Mutating an antibody Fv against E. coli YmgD

The target is YmgD, an uncharacterized Escherichia coli protein, or possibly one domain of it. The site is almost entirely helical and mixes nonpolar patches with polar and charged side chains.

Target sequence: QDYNIKNGLPSETYITCAEANEMAKTDSAQVAEIVAVMGNASVASRDLKIEQSPELSAKVVEKLNQVCAKDPQMLLITAIDDTMRAIGKK

Starting Fv: VH: QVQLQESGPGLVKPSQTLSLTCSFSGFSLDNLFSSVGWIRQPSGKGLEWLAHIYGDDGKLYNPSLKSRLTISKDTSKNQVSLKITSVTAADTAVYFCAHNYTFGEYEDYWGQGTLVTVSS VL: DIQMTQSTSSLSASVGDRVTITCRASQSIDGDLNWYQQKPGKAVKLLIYYADRLQSGVPSRFSGSGSGTDYTLTISSLQQEDFATYFCQQDDDSSYTFGQGTKLEIK

A model of the two together, with the target as the first chain:
């Protein structure tokens, strides 16, 4: 079965945690930007209440690393959304 | 090649503020995955984590010491600083800085440490 | 804070021995456990992260295992350069606590 998607989603939408890890080996700043963009999209689309604090970046990185380490084949966008939802409920 | 070097006062009197500097090279502290942390080790004892600062200026502190700690960075100098207020003899230790990158392959590089003694 | 206990502070062994070092967390930490090696006058070296993942450049004789509250570091055939102090550390919560250390000495 052929799936034809014109003007499809950006390729970053479909990378896994494992693929993002591989990208980070050669361009860690790009992966960090992807994470920030997807995280902001999660907050905005779900209207999450995120407390701004000096600890926020560390909490995001810590949780995202835990999510990705336990399931490297998870889509990065899903892992980031799970991360932001966990932080936003608190 | 990643390198980190701690510098500090060597000797500090009780109740004063201890200031430490970590100078580094071989990596950039410019994104949320890259961090520099401080760890200390009292003589003959174990390691105690103190704080991390990330490239986007995110900060984490050891909860038991948080009220006494301030971590900051100066990206133009490739330096991270730690201040510990109101020091006592319990703050006598070798102080290490370390670089972590925790997304993808785990990277962990430590400096050689600097001894700080708190004594009247 | 999550406390990490290394019940053995000192362990004697000979070159070629199989050595295990244990670490217990005060609550389950989901495998968020690192192992470090410290030698006098040398930088601290990460050996194992996420309980069982070998850091790049660490010899394959080192391995980690465990889950929940109980974790082990194993050296399958002890070499002369392996005499050092070994620390576990949890990174499951933001306290990042270390065990007290286990010193591995020549028998």
């Amino acid at each position: 079965q052929d799936y034809n998607i014109k003007n499809g989603l950006p390729s970053e939408t479909y990378i896994t945690c494992a693929e993002a890890n591989e990208m980070a080996k050669t361009d860690s700043a790009q992966v960090a930007e992807i994470v920030a963009v997807m995280g902001n999209a999660s907050v905005a689309s779900r209207d999450l209440k995120i407390e701004q604090s000096p600890e926020l970046s560390a909490k995001v990185v810590e949780k995202l690393n835990q999510v990705c380490a336990k399931d490297p084949q998870m889509l990065l966008i899903t892992a980031i959304d799970d991360t932001m939802r966990a932080i936003g409920k608190k | 090649q990643v390198q980190l070097q701690e510098s500090g006062p060597g000797l500090v009197k009780p109740s004063q503020t201890l200031s430490l500097t970590c100078s580094f090279s071989g990596f950039s502290l410019d994104n949320l995955f890259s961090s520099v942390g401080w760890i200390r080790q009292p003589s003959g004892k174990g390691l105690e984590w103190l704080a991390h600062i990330y490239g986007d200026d995110g900060k984490l502190y050891n909860p038991s010491l948080k009220s006494r700690l301030t971590i900051s960075k100066d990206t133009s100098k490739n330096q991270v600083s730690l201040k510990i207020t109101s020091v006592t003899a319990a703050d006598t230790a070798v102080y290490f800085c370390a670089h972590n990158y925790t997304f993808g392959e785990y990277e962990d590089y430590w400096g050689q440490g600097t001894l700080v003694t708190v004594s009247s | 804070d999550i406390q990490m206990t290394q019940s053995t502070s000192s362990l004697s062994a000979s070159v070629g021995d199989r050595v295990t070092i244990t670490c217990r967390a005060s609550q389950s930490i989901d495998g968020d456990l690192n192992w470090y090696q410290q030698k006098p006058g040398k930088a601290v070296k990460l050996l194992i992260y996420y309980a069982d993942r070998l850091q790049s450049g660490v010899p394959s004789r080192f391995s980690g295992s465990g889950s929940g509250t109980d974790y082990t570091l194993t050296i399958s055939s002890l070499q002369q350069e392996d005499f050092a102090t070994y620390f576990c550390q949890q990174d499951d919560d933001s306290s990042y606590t270390f065990g007290q250390g286990t010193k591995l000495e020549i028998k």

Binder residues carry HC (heavy chain) or LC (light chain), and unprefixed residues belong to the target. Numbering runs sequentially along each chain rather than following an antibody scheme. All structures and binding effects here come from computation, with no measurement behind them.

At the start, CDR-H1 lies against V31, A32 and V61, CDR-H2 follows the stretch from P54 to V61, and CDR-H3 reaches the surface around N21 and N65. The light chain meets E62, A69 and K70. Each candidate is built on, and compared with, the best design so far, called the reference.

1. The candidate combines HC F103M in CDR-H3 with LC D30Y in CDR-L1. The phenylalanine rests against A20, N21, L64 and L76, and the aspartate forms a salt bridge with K70. The pair ranks far better and becomes the reference. Methionine contacts C17, N21 and C68, while the tyrosine finds no lasting partner. A flexible nonpolar chain may fit this patch more easily than a rigid ring, although the two mutations are not separated.

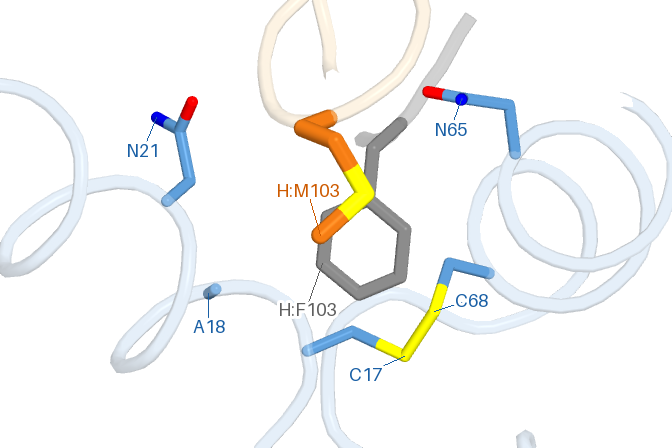
HC F103M near target C17, N21 and C68, with the old binder overlaid on the new pose, the old side chain gray, the new one orange and target residues blue. Here and below, any dashes link polar atoms that lie close in one sampled model; the text goes by what most predictions agree on, which may be fewer bonds.

2. HC K59L in CDR-H2 comes with LC Y96V in CDR-L3. The lysine only grazes E55 and A58, whereas the tyrosine lies against E62 and hydrogen-bonds to it. Together they are predicted to impair binding. The pose shifts, leucine meets P54 with a backbone hydrogen bond, and valine makes no steady contact. The gain at P54 may not cover the loss at E62.

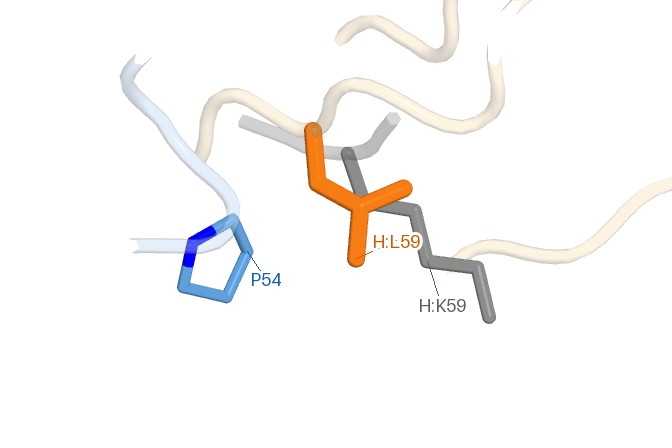
HC K59L beside target P54, with the old binder overlaid on the new pose.

3. HC N31F and HC T102N change CDR-H1 and CDR-H3. The original asparagine touches A24, and the threonine contacts A69 while hydrogen-bonding to both the backbone and side chain of N65. This candidate ranks slightly worse. Phenylalanine covers A24 and K25, and HC N102 keeps only the bond to the backbone of N65. Light-chain links to K70 and E62 also disappear, so lost polar contacts may outweigh the extra packing.

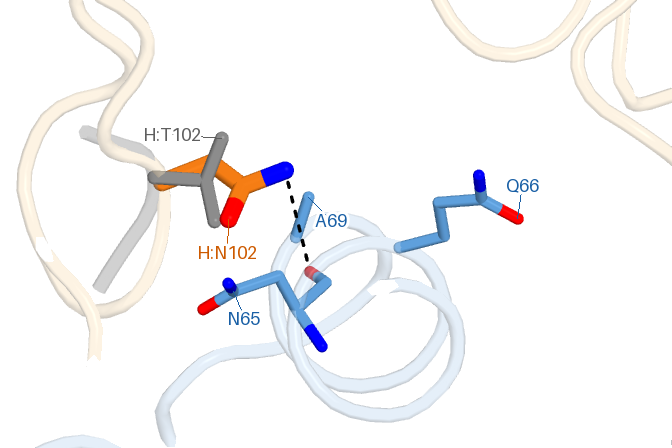
HC T102N with target N65, Q66 and A69.

4. HC M103H replaces the methionine lying against C17, N21 and C68. The result is a poorer predicted binder. Histidine merely brushes N21 and K25, giving up both cysteines. A polar ring is probably a poor match for their nonpolar surface, where burying its nitrogens would cost hydrogen bonds to water.

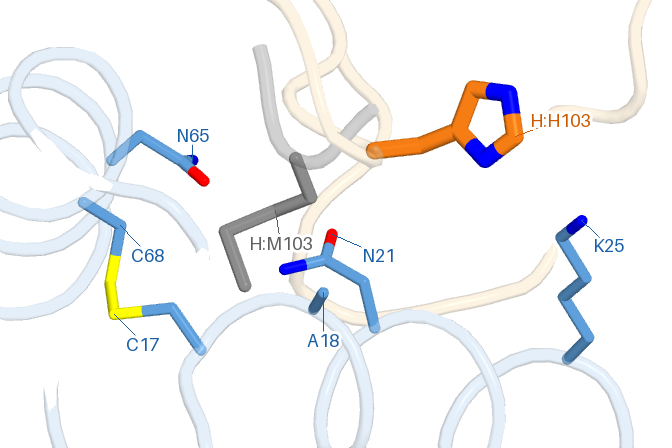
HC M103H among target C17, N21, K25 and C68.

5. LC D92Q and LC Y96S both fall in CDR-L3, where the aspartate skims K63 and the tyrosine hydrogen-bonds to E62. Predicted binding is essentially unchanged, and the reference stays. Glutamine makes only glancing contact with K63 and Q66, and serine has no stable partner. HC H52 now hydrogen-bonds to E62, which may compensate for the missing tyrosine.

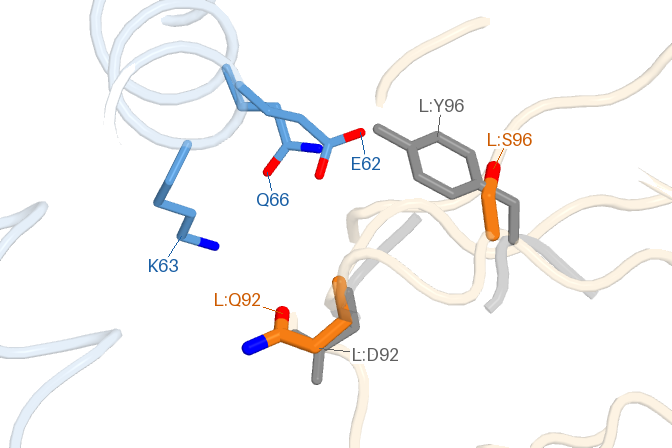
LC D92Q and LC Y96S with target E62, K63 and Q66.

6. HC M103P is paired with LC D32N in CDR-L1. The methionine covers C17, N21 and C68, and the aspartate forms salt bridges with K63 and K70. The candidate ranks about level with the reference and is not kept. Proline holds the methionine's contacts, while asparagine loses the salt bridges. Such bridges often contribute little when exposed to water, though the mutations could also offset each other.

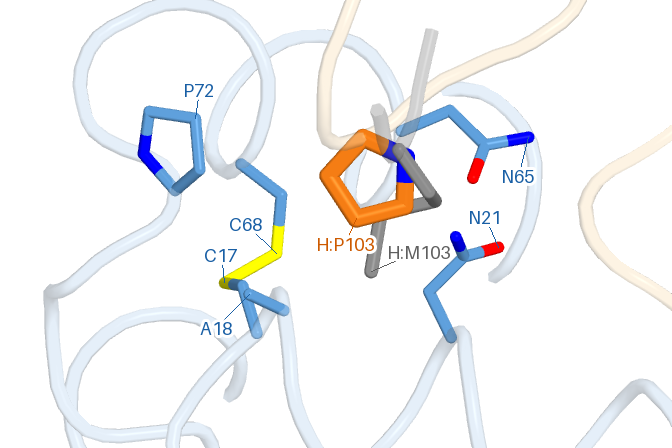
HC M103P near target C17, N21, C68 and P72.

7. HC M103P now appears alone, replacing the same contacts with C17, N21 and C68. It is expected to leave affinity about the same, so methionine stays. Here proline sits against N21 and N65, with a backbone hydrogen bond to N21. A compact nonpolar residue seems tolerated, and comparison with candidate 6 suggests that LC D32N matters little in that background.

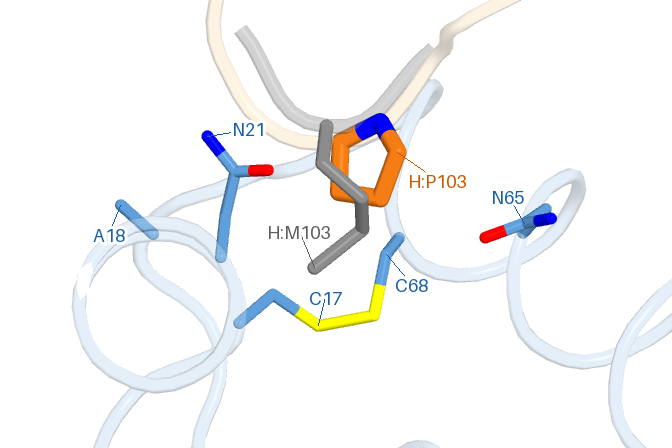
HC M103P with target C17, N21, N65 and C68.

8. HC M103I puts a branched side chain where methionine meets C17, N21 and C68. This is predicted to improve binding, and it joins the reference. Isoleucine touches the same residues, while HC F33 moves from N21 toward L64 and N65. Since its partners are unchanged, the benefit may come from shape or from isoleucine having less flexibility to lose on binding.

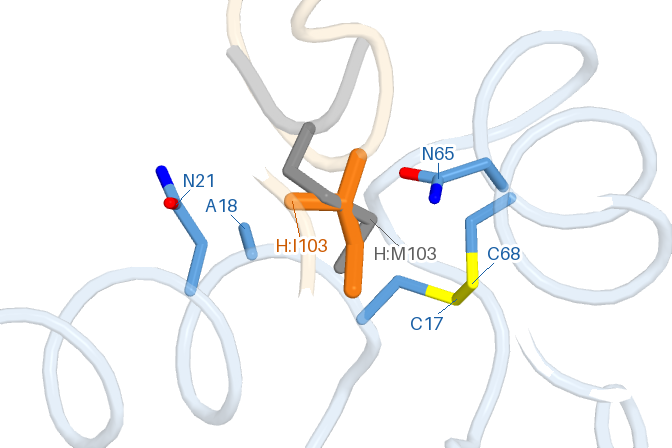
HC M103I beside target C17, N21 and C68.

9. HC T102S and LC D32N replace a threonine hydrogen-bonded to the backbone of N65 and an aspartate paired with K70. The combination is expected to reduce affinity. Serine still contacts N65, but the salt bridge goes, and HC F33 leaves L64 and N65. Because LC D32N looks harmless earlier, suspicion falls on losing the threonine's methyl group, though the background differs and neither mutation is isolated here.

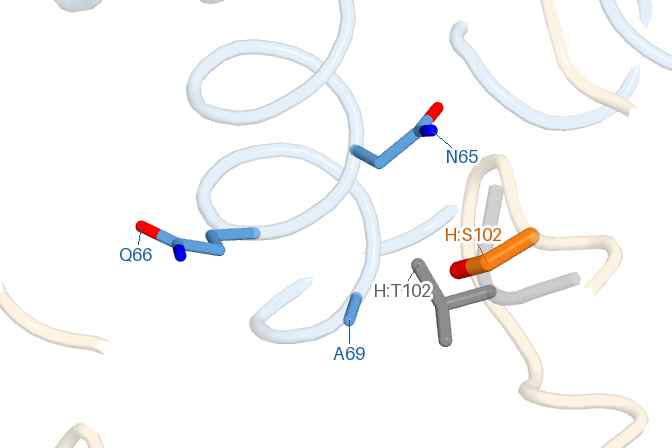
HC T102S near target N65, Q66 and A69.

10. HC T102H accompanies LC D91E in CDR-L3. The threonine bonds to the backbone of N65, and the aspartate uses its own backbone to bond to Q66. The ranking hardly moves, and neither mutation is kept. Histidine leans on N65, perhaps replacing a hydrogen bond with packing. Glutamate preserves the Q66 bond, as is reasonable for a main-chain interaction.

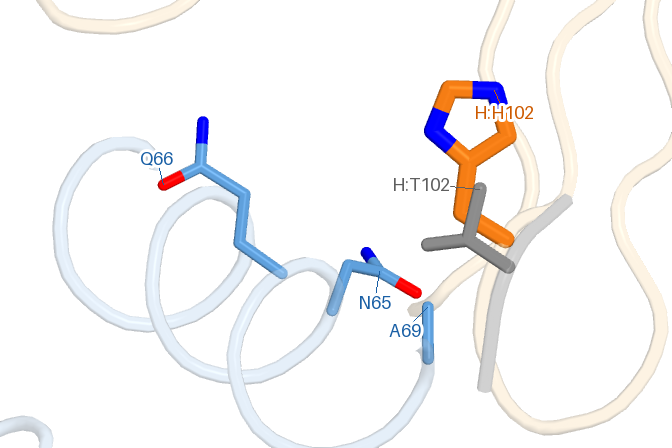
HC T102H alongside target N65, Q66 and A69.

11. HC T102S and HC I103F alter neighbors that engage the N65 backbone and the C17, N21 and C68 patch, respectively. This is a far poorer predicted binder. Serine scarcely reaches N65 or A69, while phenylalanine spreads over A20, N21, L64, C68 and L76. Accommodating the ring may disturb the loop's hold on N65, and serine may add to the damage. A broader footprint need not mean a better fit.

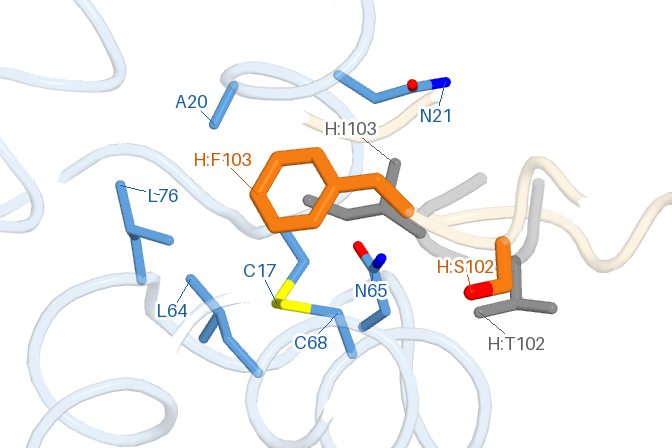
HC I103F and HC T102S among target A20, N21, L64, N65, C68 and L76.

12. HC Y101V in CDR-H3 and LC Y96R replace tyrosines that touch and hydrogen-bond to N21 and E62, respectively. The pair is expected to enhance affinity, and both carry forward. Arginine forms a salt bridge with E62, while valine has only marginal contact with N21 and N65. HC N31 takes up a bond to N21, and HC F33 reaches A20. Charge pairing is a plausible cause, but the smaller valine may also make room for CDR-H1.

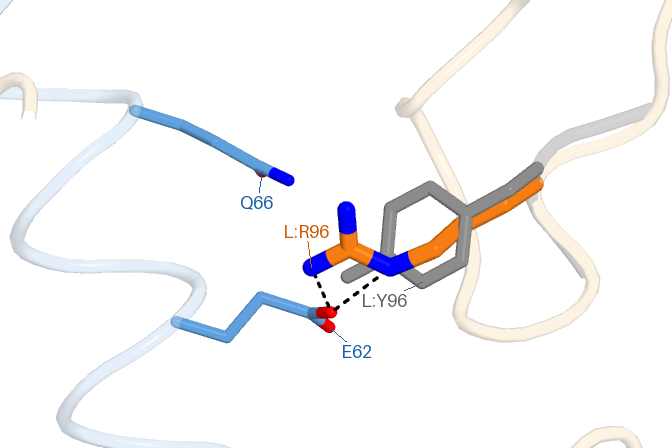
LC Y96R with target E62 and Q66.

13. HC Y54H changes the CDR-H2 tyrosine that lies across A58, V61 and E62. It ranks worse. Histidine keeps contact with E62 and adds a hydrogen bond there, but leaves A58 and V61. Covering those nonpolar residues is apparently worth more than another bond to a glutamate already paired with LC R96.

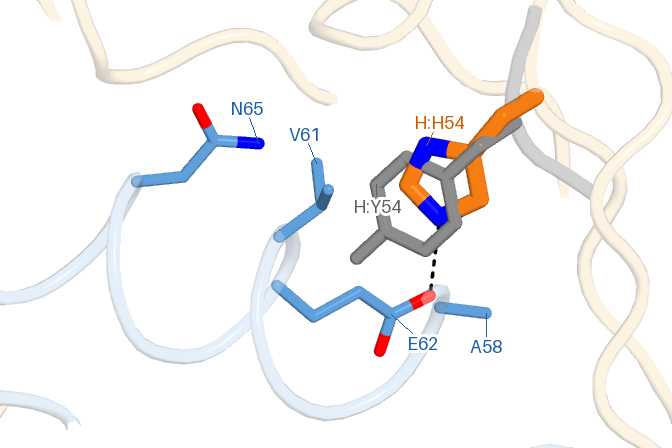
HC Y54H near target A58, V61 and E62.

14. HC V101Y and HC I103F restore two starting residues. The valine is barely engaged, whereas the isoleucine contacts C17, N21, L64 and C68 and bonds through its backbone to N65. The reversion is predicted to impair binding severely. Tyrosine regains its N21 bond, and phenylalanine meets C17, A20, N21 and C68 without the N65 bond. CDR-H1 also loses bonds to N21 and S28. Together with candidates 1 and 11, this points toward the phenylalanine, although it always changes alongside another residue.

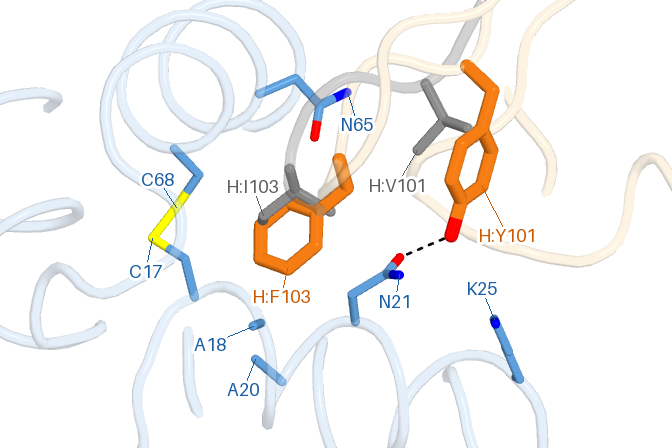
HC I103F and HC V101Y among target C17, A20, N21, N65 and C68.

15. HC F33H swaps the CDR-H1 phenylalanine that nestles against A20, N21, A24 and V31 and makes a backbone hydrogen bond to N65. The candidate ranks far worse. Its placement on the target is too uncertain to describe new contacts. This largely nonpolar patch probably needs a more hydrophobic partner than histidine.

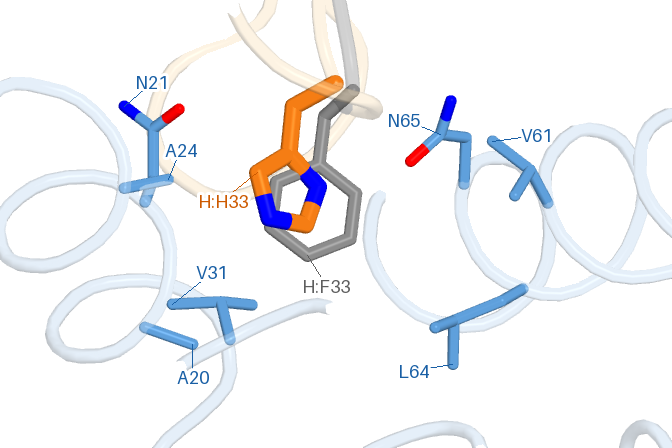
HC F33H with target A20, N21, A24 and V31.

16. LC D32M removes an aspartate that pairs with K63 in the current reference. No appreciable change in affinity is predicted, so the aspartate stays. Methionine just skirts K63 and Q66, while LC Y50 and LC R53 gain backbone partners at Q66 and A69. Either those hydrogen bonds compensate, or the salt bridge contributes little.

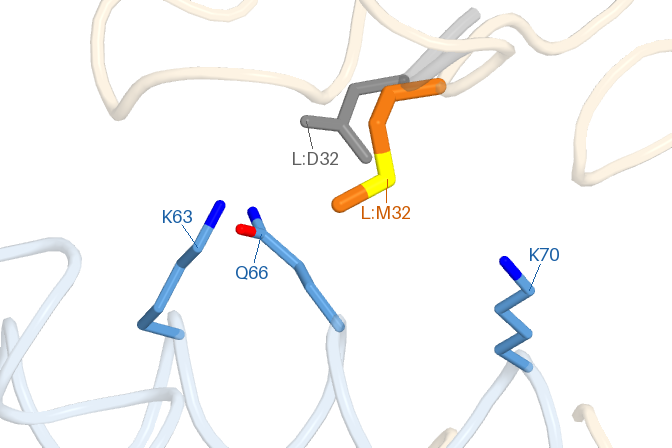
LC D32M beside target K63, Q66 and K70.

17. HC L32I and HC F33R change adjacent CDR-H1 residues. The leucine contacts S28, V31 and A32, and the phenylalanine covers A20, N21, A24 and V31. They are expected to reduce affinity sharply, and no reliable binding geometry emerges. Placing a charge against the nonpolar patch is a likely cause, consistent with candidate 15, but the isoleucine may contribute too.

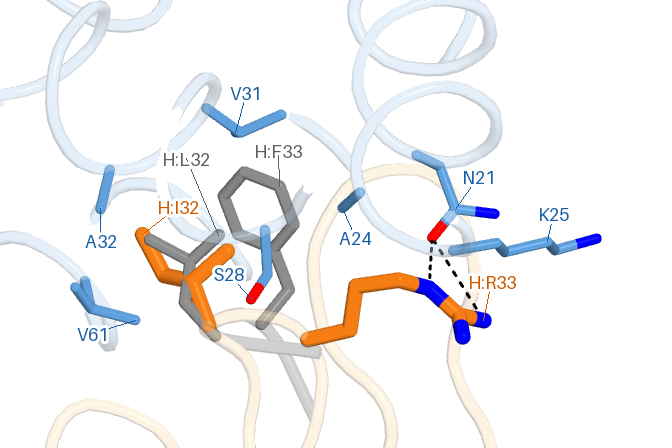
HC F33R and HC L32I near target N21, A24, S28, V31 and A32.

The best design overall is candidate 12, a far better predicted binder than the starting Fv. It differs from the start by HC Y101V, HC F103I, LC D30Y and LC Y96R, and its interface is modelled with confidence.

Final Fv: VH: QVQLQESGPGLVKPSQTLSLTCSFSGFSLDNLFSSVGWIRQPSGKGLEWLAHIYGDDGKLYNPSLKSRLTISKDTSKNQVSLKITSVTAADTAVYFCAHNVTIGEYEDYWGQGTLVTVSS VL: DIQMTQSTSSLSASVGDRVTITCRASQSIYGDLNWYQQKPGKAVKLLIYYADRLQSGVPSRFSGSGSGTDYTLTISSLQQEDFATYFCQQDDDSSRTFGQGTKLEIK

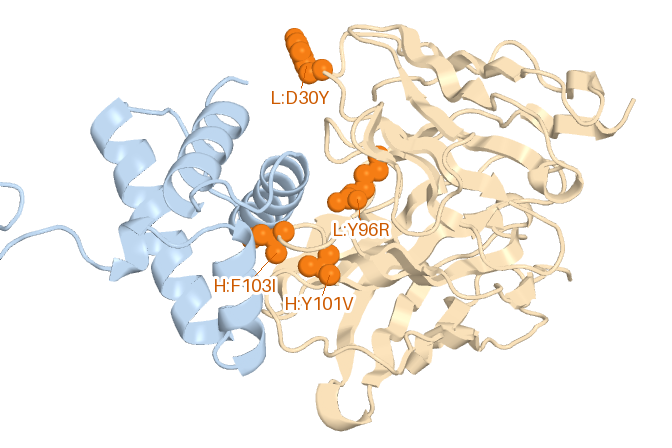
The whole final complex, with the target pale blue, the binder pale orange and side chains that differ from the start as orange spheres.

For this target, the predictions favor well-fitted nonpolar contacts supported by selected polar ones. HC position 103 does best with isoleucine against C17, N21, L64 and C68, followed by methionine or proline. The models also favor phenylalanine at HC position 33, over A20, A24 and V31, and tyrosine at HC position 54, across A58 and V61. HC L32 and HC L60 extend the packing, though their individual contributions are untested.

Among polar contacts, the predictions favor keeping HC T102 bonded to N65, although a candidate with histidine there holds level. They also favor a partner for E62, best supplied by LC R96 in combination with HC V101. The light-chain salt bridges to K63 and K70 appear more dispensable.

The choices to avoid, on these predictions, are polar or charged replacements for HC F33, histidine at HC position 54, aromatic rings at HC position 103 and possibly serine at HC position 102.